User: The target is a DUF3368 domain-containing protein from Acidobacteriota, with this sequence: MTVVADSSPLIILAKLGCFDLLNKLYPHLYISAEVHREVVIAGAGLPGASEVAKSQWIEVKHLLHPGDLPAVQQKFGLGVGELSTILLGKELKADAVLLDDYHARKLAKEENLRVRGSIGLLEAFYRRGYLSDLRGVFQQLISHNVYIDRRLLNRRLLALGITPL
The starting binder is an antibody Fv, heavy chain (HC) then light chain (LC): VH: QVQLQQSGAEVKKPGSSVKVSCKASGGSINSGGISWVRQAPGQGLEWMGGIIPVYDATNYAQKFQGRVTITADESTSTAYMELSSLRSEDTAVYYCAQRPLINPAPFYWGKGTLVTVSS VL: SYVLTQPPSASGTPGQRVAISCSGSNSNIGSYPVHWYQQLPGAAPKLLIYSNDERASGVPDRFSGSNSGTSASLAISRLQSEDEADYYCAAWDYSLNAWVFGGGTKVTVL

Co-folded model of the target and the binder:
Amino acid sequence: MTVVADSSPLIILAKLGCFDLLNKLYPHLYISAEVHREVVIAGAGLPGASEVAKSQWIEVKHLLHPGDLPAVQQKFGLGVGELSTILLGKELKADAVLLDDYHARKLAKEENLRVRGSIGLLEAFYRRGYLSDLRGVFQQLISHNVYIDRRLLNRRLLALGITPL
Amino acid sequence: QVQLQQSGAEVKKPGSSVKVSCKASGGSINSGGISWVRQAPGQGLEWMGGIIPVYDATNYAQKFQGRVTITADESTSTAYMELSSLRSEDTAVYYCAQRPLINPAPFYWGKGTLVTVSS
Amino acid sequence: SYVLTQPPSASGTPGQRVAISCSGSNSNIGSYPVHWYQQLPGAAPKLLIYSNDERASGVPDRFSGSNSGTSASLAISRLQSEDEADYYCAAWDYSLNAWVFGGGTKVTVL
């Protein structure tokens, strides 16, 4: 199974104390050199930096065509981390890419990539029994100023038989 | 085998524009990125910019921003580079080069187009 | 001036080994693979080595590439008269958002 992650899901899972659960779901994970630079180097001392740097199950991978990033970025108006995740996902024929930004997710789907976001990851942890308090984690997610539609969270909770927020 | 056929040599006056063509045969112009690289007499290689034809996405070296336009036409399998406001220091051989999707660097090169800028 | 630094010339006699250095920075060679081009007199550049140390199709095994930190090297063992050419290193640079080349090294076979 080949999975490539953007910065946002890694940072969010670190903030929620759920970073290590990602390893239980994916024994091996790829990030682009650009995502590594963003989270570990530019983001030193912030959530996700030490978690990613310490994780031997996360492999840093260089794009075959890093020179495509500026042209694609100018064309689509997305961040370097998101575009490098999509391009790396295409190069590796990834089974999934982990993205949160709406426009990045839309582009990835148009490029025939399977997409999972932070909310979907948290739900997967709950379904697998790795996470026992999904509602509590969704409350923390809202309190951390993440732009997430509360109705979406409540639909997910209700579908699982959990009290809405 | 991809072959890149470039348009012929040109003599231009300062202040004019030039448009060099690069036609791919034995493959598609959409099969990866196209770069334009120039070489002034006795000098080294200088990357000018490139296009990813499938996205119609361009990137230009800062030195040429505002003077260079790179385009591609899928129906004729041809890329173009137009350089405006020509000066004598723009006298060079202009190469197109294709980077196929599976290759990490430009692999197929045209034979070059000499552009001479003189009054 | 050129972003990547190469010696302007190198020479050797047939059978000798010649090495060409290429010096860059963290934004290019320190982050991305180096590629090497050979340009014979009057010809277009030809890809010689890609991804630091991989030979392009048809390139003899006497050509080899290596890299360390922000520097790279092209070596030509068993130098032959047909190796007389200009050699350019190239890399992507994320600070400039551009391909960057060295100034070229003229190899002379004595």
Where does it sit, and what do the answers rest on?

Reply: Every structure and every verdict on binding here is computed; none is measured. Residues are counted straight along each chain, and those marked HC or LC are the binder's. In the modelled complex, CDR-H2 lies along the target's helices: HC Y55 packs on target F76 and E111 and hydrogen-bonds to K90 and E111, HC I52 packs on D68, and HC A57 and N59 rest on A71. In CDR-H3, HC R99 forms a salt bridge with target D68 and contacts H65, the backbones of HC L101 and N103 hydrogen-bond to H65, and HC P104 packs on L64. On the light chain, LC S31 uses its backbone to reach target H62, LC Y32 packs on P66 and hydrogen-bonds to E34, and LC W92 covers P66, G67 and P70.

User: Take HC N103→G and HC F107→Q in CDR-H3, with LC P33→Y in CDR-L1. Is this set likely to make the binder stickier toward the target?

Reply: No, it is predicted to be less sticky, so the working design stays as it is. HC N103 offers target H65 a backbone hydrogen bond, which glycine could in principle still make, while HC F107 and LC P33 have no steady target contact. The variant's modelled pose is too uncertain to read, so the contacts don't explain the loss.

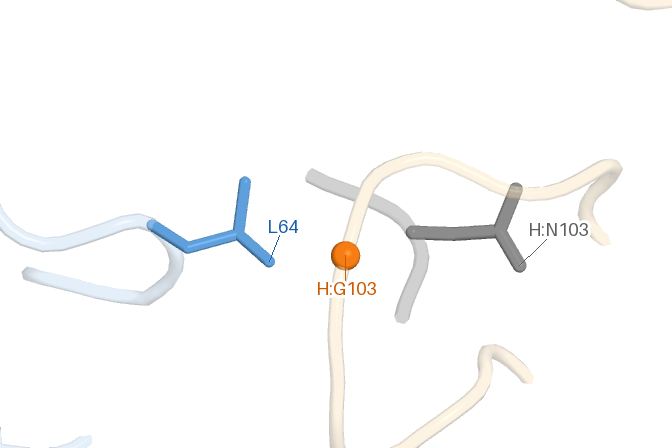
HC N103→G, laid onto the earlier design's pose, near target L64; the old side chain is gray, the new one orange and the target blue. Here and below, any dashes link polar atoms that lie close in one sampled model; the discussion ignores those that don't recur across predictions.

User: How would a variant with LC S31→Y and LC Y32→W, both in CDR-L1, bind compared with the working design?

Reply: Much more weakly, by prediction, and neither replacement is kept. LC S31 holds target H62 through its backbone, and LC Y32 packs on P66 and bonds to E34. The new contacts can't be trusted. Tryptophan is still aromatic but bulkier than tyrosine, so crowding near P66 is one possible inference.

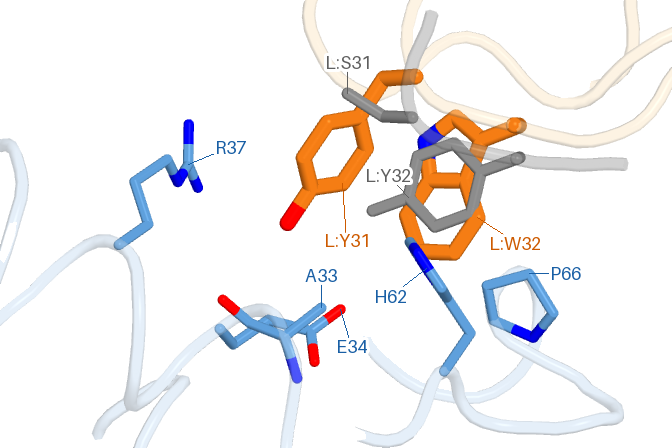
LC Y32→W and LC S31→Y near target E34, R37, H62 and P66.

User: Now HC P100→N and HC P104→V in CDR-H3, plus LC S31→K. Is predicted binding worse or better?

Reply: Far worse, and the working design is unchanged. HC P104 packs on target L64, HC P100 only grazes H65, and LC S31 makes its backbone bond to H62. With no reliable pose for the variant, nothing shows which of the three does the harm, or why.

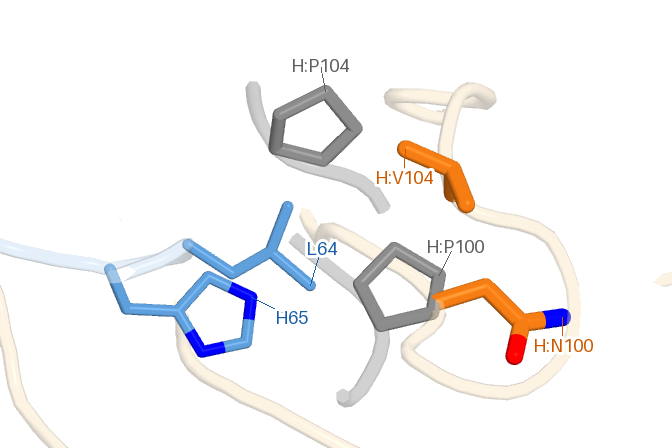
HC P104→V and HC P100→N, laid onto the earlier design's pose, near target L64 and H65.

User: Would HC N59→Q in CDR-H2, with LC S31→N and LC Y32→E, make a stronger or a weaker candidate?

Reply: A much weaker one, the predictions say, and all three are dropped. HC N59 packs on target A71, and the two light-chain residues serve H62, P66 and E34 as before. The replacements' own contacts are unclear. Glutamate gives up the aromatic ring facing P66 and brings a negative charge near E34, which plausibly hurts, though the round can't isolate it.

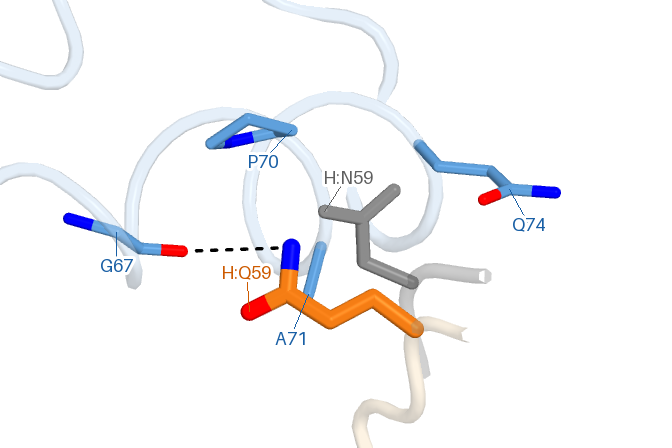
HC N59→Q near target G67, P70, A71 and Q74.

User: Try LC Y32→H alone. Is it likely to make the binder stickier?

Reply: No, likely less sticky, and tyrosine stays. This round tests the position by itself. Histidine is smaller and more polar than tyrosine, so it may cover target P66 less well. That is an inference, since the variant's pose is not dependable.

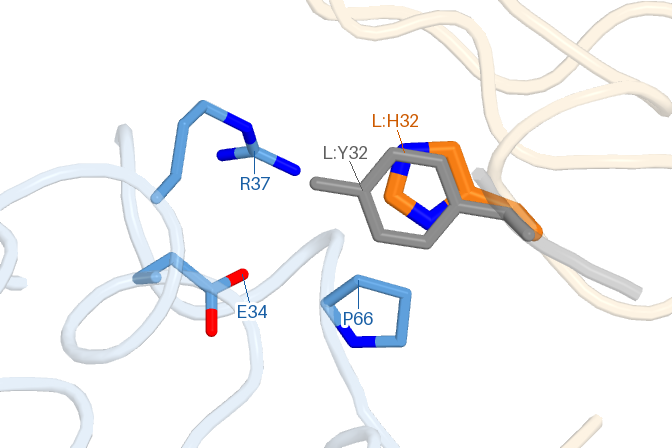
LC Y32→H near target E34, R37 and P66.

User: Next, HC I52→V and HC Y55→P in CDR-H2, with LC Y94→L in CDR-L3. How does that variant bind compared with the working design?

Reply: It is predicted to bind more weakly, so nothing is carried forward. HC I52 packs on target D68, LC Y94 on R37, and HC Y55 on F76 and E111 while bonding to K90 and E111. Proline has neither tyrosine's ring nor its hydroxyl, a likely cost, but the three changes come together and the new contacts are uncertain.

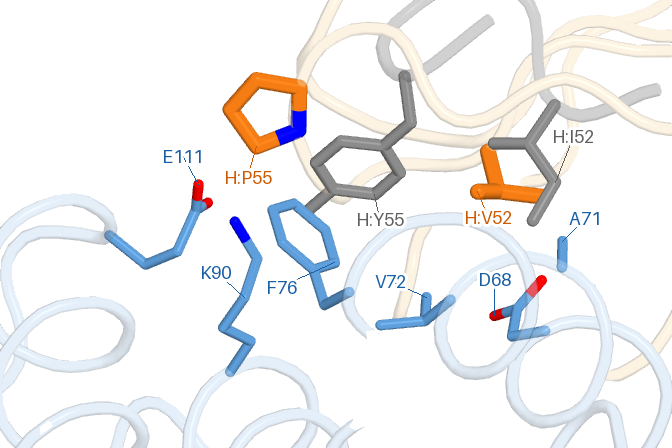
HC Y55→P and HC I52→V near target D68, A71, V72, F76, K90 and E111.

User: Consider HC V54→R in CDR-H2, HC P106→G in CDR-H3 and LC P33→Y. Is binding worse or better?

Reply: Better, by prediction, and all three join the working design. None of the old residues has a steady target contact. HC R54 now forms a salt bridge with target E111 and bonds to the backbone of E110, despite sitting near K90's like charge. LC Y33 packs on H62 and L64, while HC G106 still touches nothing steadily. Elsewhere, LC W99 gains packing on P66, and HC L101 loses its backbone bond to H65. Opposite charges meeting at E111 probably help, but no single replacement can take the credit.

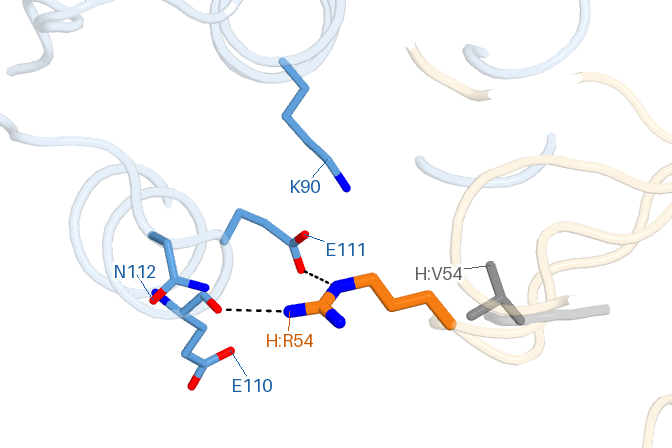
HC V54→R near target K90, E110, E111 and N112.

User: On that design, would HC P104→R with HC F107→Q be a stronger or a weaker candidate?

Reply: Stronger, it seems from the predictions, and both are kept. Neither old residue has a steady contact in the current pose. HC R104 forms a salt bridge with target E91, packs on L64, E91 and L92, and bonds to the backbone of H62; HC Q107 only brushes H65. HC D56 also gains a salt bridge with K75. Arginine's length and charge suit a spot with both an acid and leucines, a reasonable inference for the pair's gain.

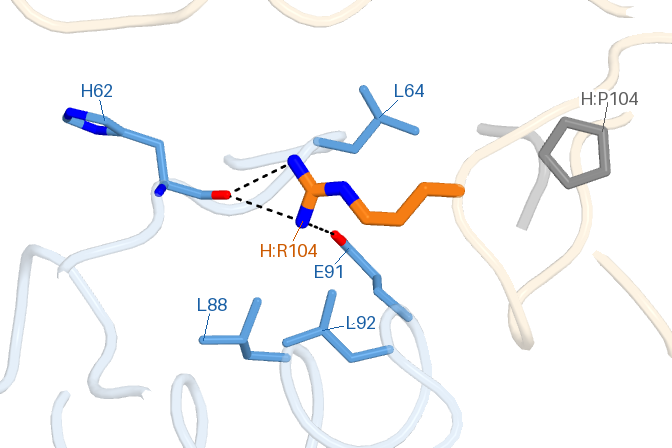
HC P104→R, with the old binder laid onto the new pose, near target H62, L64, L88, E91 and L92.

User: What about HC R99→Q in CDR-H3 and LC W99→G in CDR-L3? Is the binder likely to get stickier?

Reply: No, it is predicted to be far less sticky, and both originals stay. HC Q99 still packs on target H65 and gains a hydrogen bond there, but it loses the salt bridge with D68. LC G99 loses tryptophan's packing on P66. The HC D56 salt bridge with K75 goes too. Losing a charge pair and an aromatic contact together fits the drop, without showing which matters more.

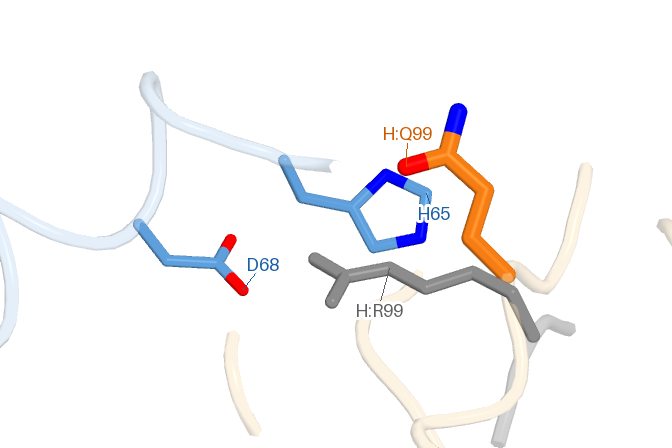
HC R99→Q near target H65 and D68.

User: Suppose LC Y32→F and LC Y33→M in CDR-L1 are joined by LC S51→W in CDR-L2. How does that variant bind?

Reply: Much more weakly than the working design, by prediction; none is adopted. LC F32 still packs on target P66, and LC W51 gains packing on L64. LC M33, however, keeps only H62, losing tyrosine's packing on L63 and L64 and its bond to the backbone of H62. HC R104 also loses its bond to that backbone. The lost polar contacts may contribute, but the three replacements are not separated.

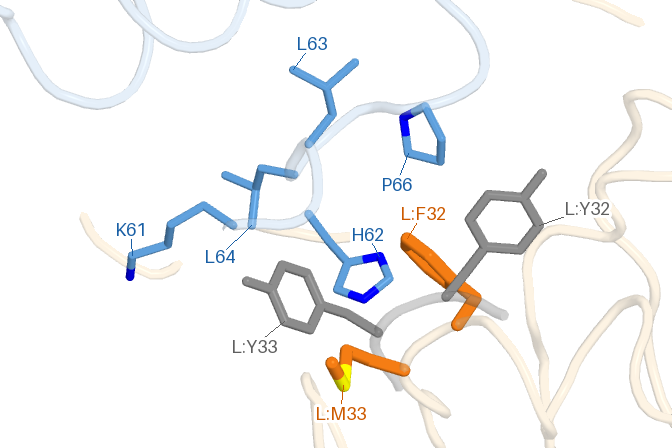
LC Y33→M and LC Y32→F near target K61, H62, L63, L64 and P66.

User: Put HC N103→G alone on the current design. Is binding worse or better?

Reply: Better, the model predicts, and glycine is kept. Both residues make backbone-to-backbone hydrogen bonds with target K90 and E91; only asparagine's packing on K93 disappears. A side chain may simply be unnecessary here. The same replacement sat in a losing trio on the starting design, so its value seems to depend on its surroundings or its company.

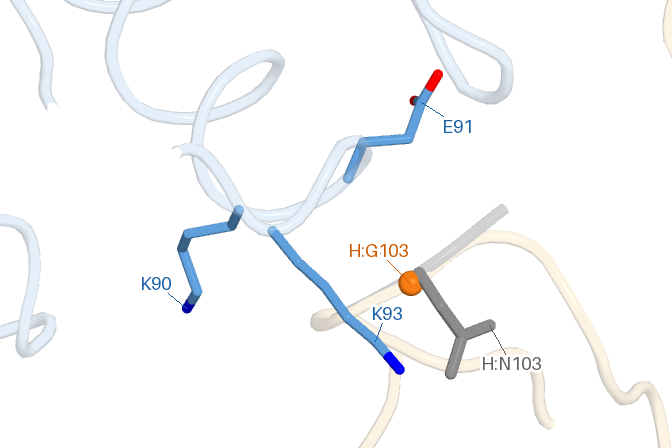
HC N103→G near target K90, E91 and K93.

User: Would HC R104→F with LC S31→L be a stronger or a weaker candidate?

Reply: Far weaker, it seems from the predictions, so arginine and serine remain. HC F104 packs on target H65 but gives up the salt bridge with E91 and the packing on L64, E91 and L92. LC L31 keeps its backbone bond to H62. HC G103 also trades its backbone bonds to K90 and E91 for one to H65. An uncharged ring can't pair with E91, a likely part of the loss.

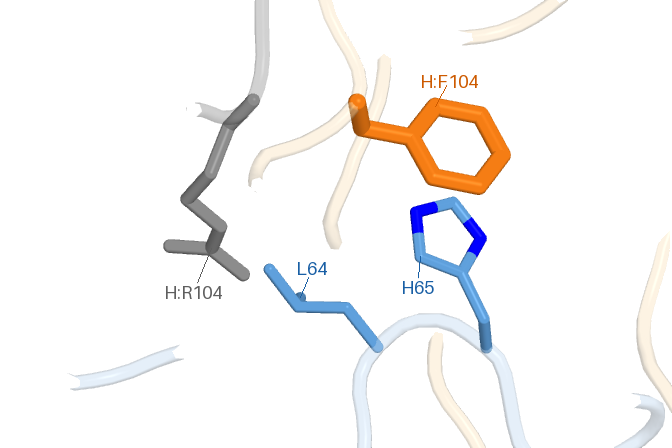
HC R104→F, with the old binder laid onto the new pose, near target L64 and H65.

User: And LC S31→R by itself: stickier or not?

Reply: Neither; stickiness is predicted to be about the same, and serine stays. The backbone bond to target H62 survives, while the new side chain sits near R37, a like charge. Since the main contact comes from the backbone, a changed side chain plausibly matters little.

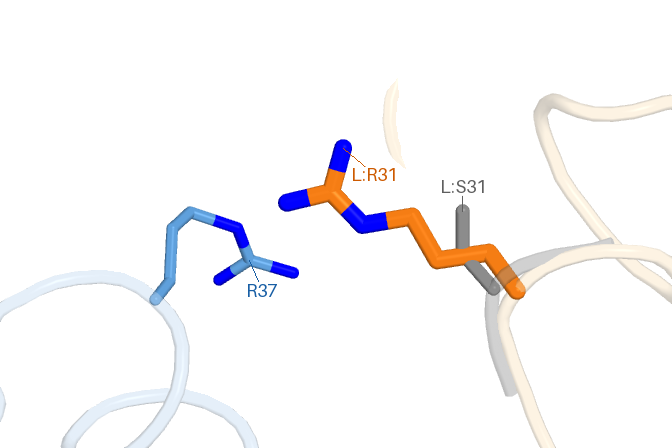
LC S31→R near target R37.

User: How would HC A57→L in CDR-H2 with HC L101→G in CDR-H3 bind?

Reply: Much more weakly than the working design, by prediction, and both are rejected. HC L57 packs on target A71, V72 and K75, more than alanine does, yet HC D56 loses its salt bridge and backbone bond to K75, and HC Y55 loses packing on V72. HC L101 barely touched the target before, as glycine does now. The larger leucine may displace its neighbours, though the pair is untested separately.

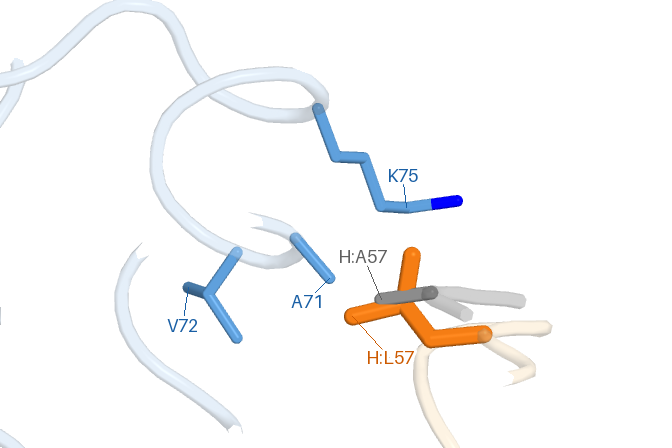
HC A57→L near target A71, V72 and K75.

User: Then HC I52→L, LC S31→G and LC Y33→D together. Is binding worse or better?

Reply: Neither; it is predicted to be about unchanged, and the working design stands. HC L52 still packs on target D68, and LC G31 only grazes H62. LC D33 keeps H62 but loses the bond to its backbone and the packing on L63 and L64. The contacts don't explain why so little changes.

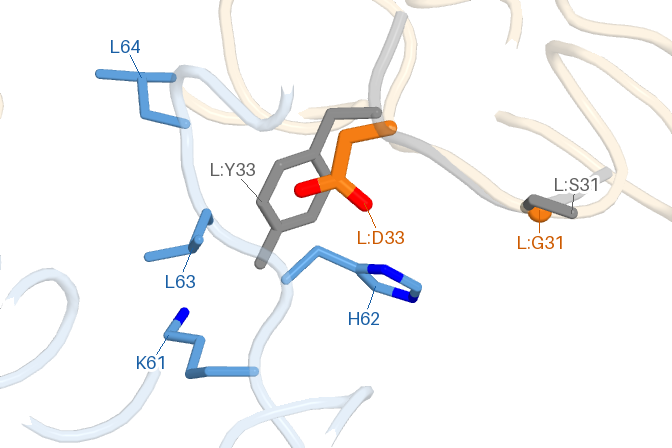
LC Y33→D and LC S31→G near target K61, H62, L63 and L64.

User: Which design ends up best?

Reply: The one completed by HC N103→G, predicted to bind far better than the start. It carries HC V54→R, N103→G, P104→R, P106→G and F107→Q, and LC P33→Y: VH: QVQLQQSGAEVKKPGSSVKVSCKASGGSINSGGISWVRQAPGQGLEWMGGIIPRYDATNYAQKFQGRVTITADESTSTAYMELSSLRSEDTAVYYCAQRPLIGRAGQYWGKGTLVTVSS VL: SYVLTQPPSASGTPGQRVAISCSGSNSNIGSYYVHWYQQLPGAAPKLLIYSNDERASGVPDRFSGSNSGTSASLAISRLQSEDEADYYCAAWDYSLNAWVFGGGTKVTVL

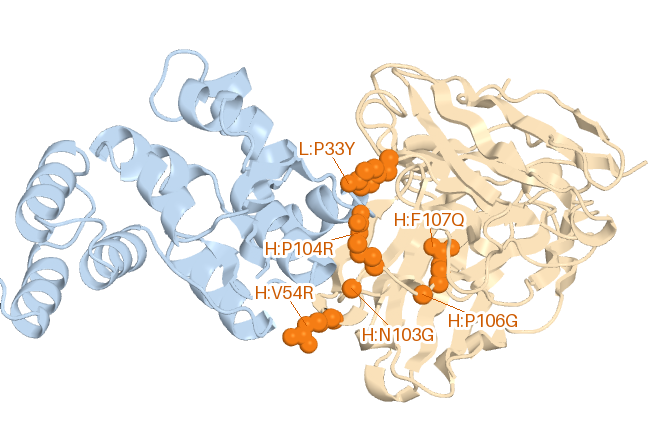
The whole final complex, target pale blue and binder pale orange, with side chains that differ from the start as orange spheres.

User: So what does this target want from a binder?

Reply: The predictions favor charge partners for its acids. Arginine suits HC 99 facing target D68, HC 54 facing E111 and HC 104 facing E91, where it also lies along L64 and L92. Each case comes from combined replacements, so the individual shares are unknown. HC D56 answers K75, and HC Y55 combines packing on V72 and F76 with bonds to K90 and E111.

Around P66, aromatic side chains are favored: LC Y32, W92 and W99. Histidine at LC 32 loses even alone, and every other replacement there sits in a losing set. HC 103 needs only its backbone, and glycine is the better choice in the later design. HC 57 is best kept small, though that rests on one paired test.

LC 31 tolerates arginine, since its backbone does the work. LC Y33 makes good contacts, but its need is unproven: the set with aspartate holds level, while the one with methionine falls. Avoid giving up the salt bridges or the aromatic cover on P66. And don't condemn a replacement for one bad group: HC N103→G, HC F107→Q and LC P33→Y lose together at the start, yet all three are in the final design.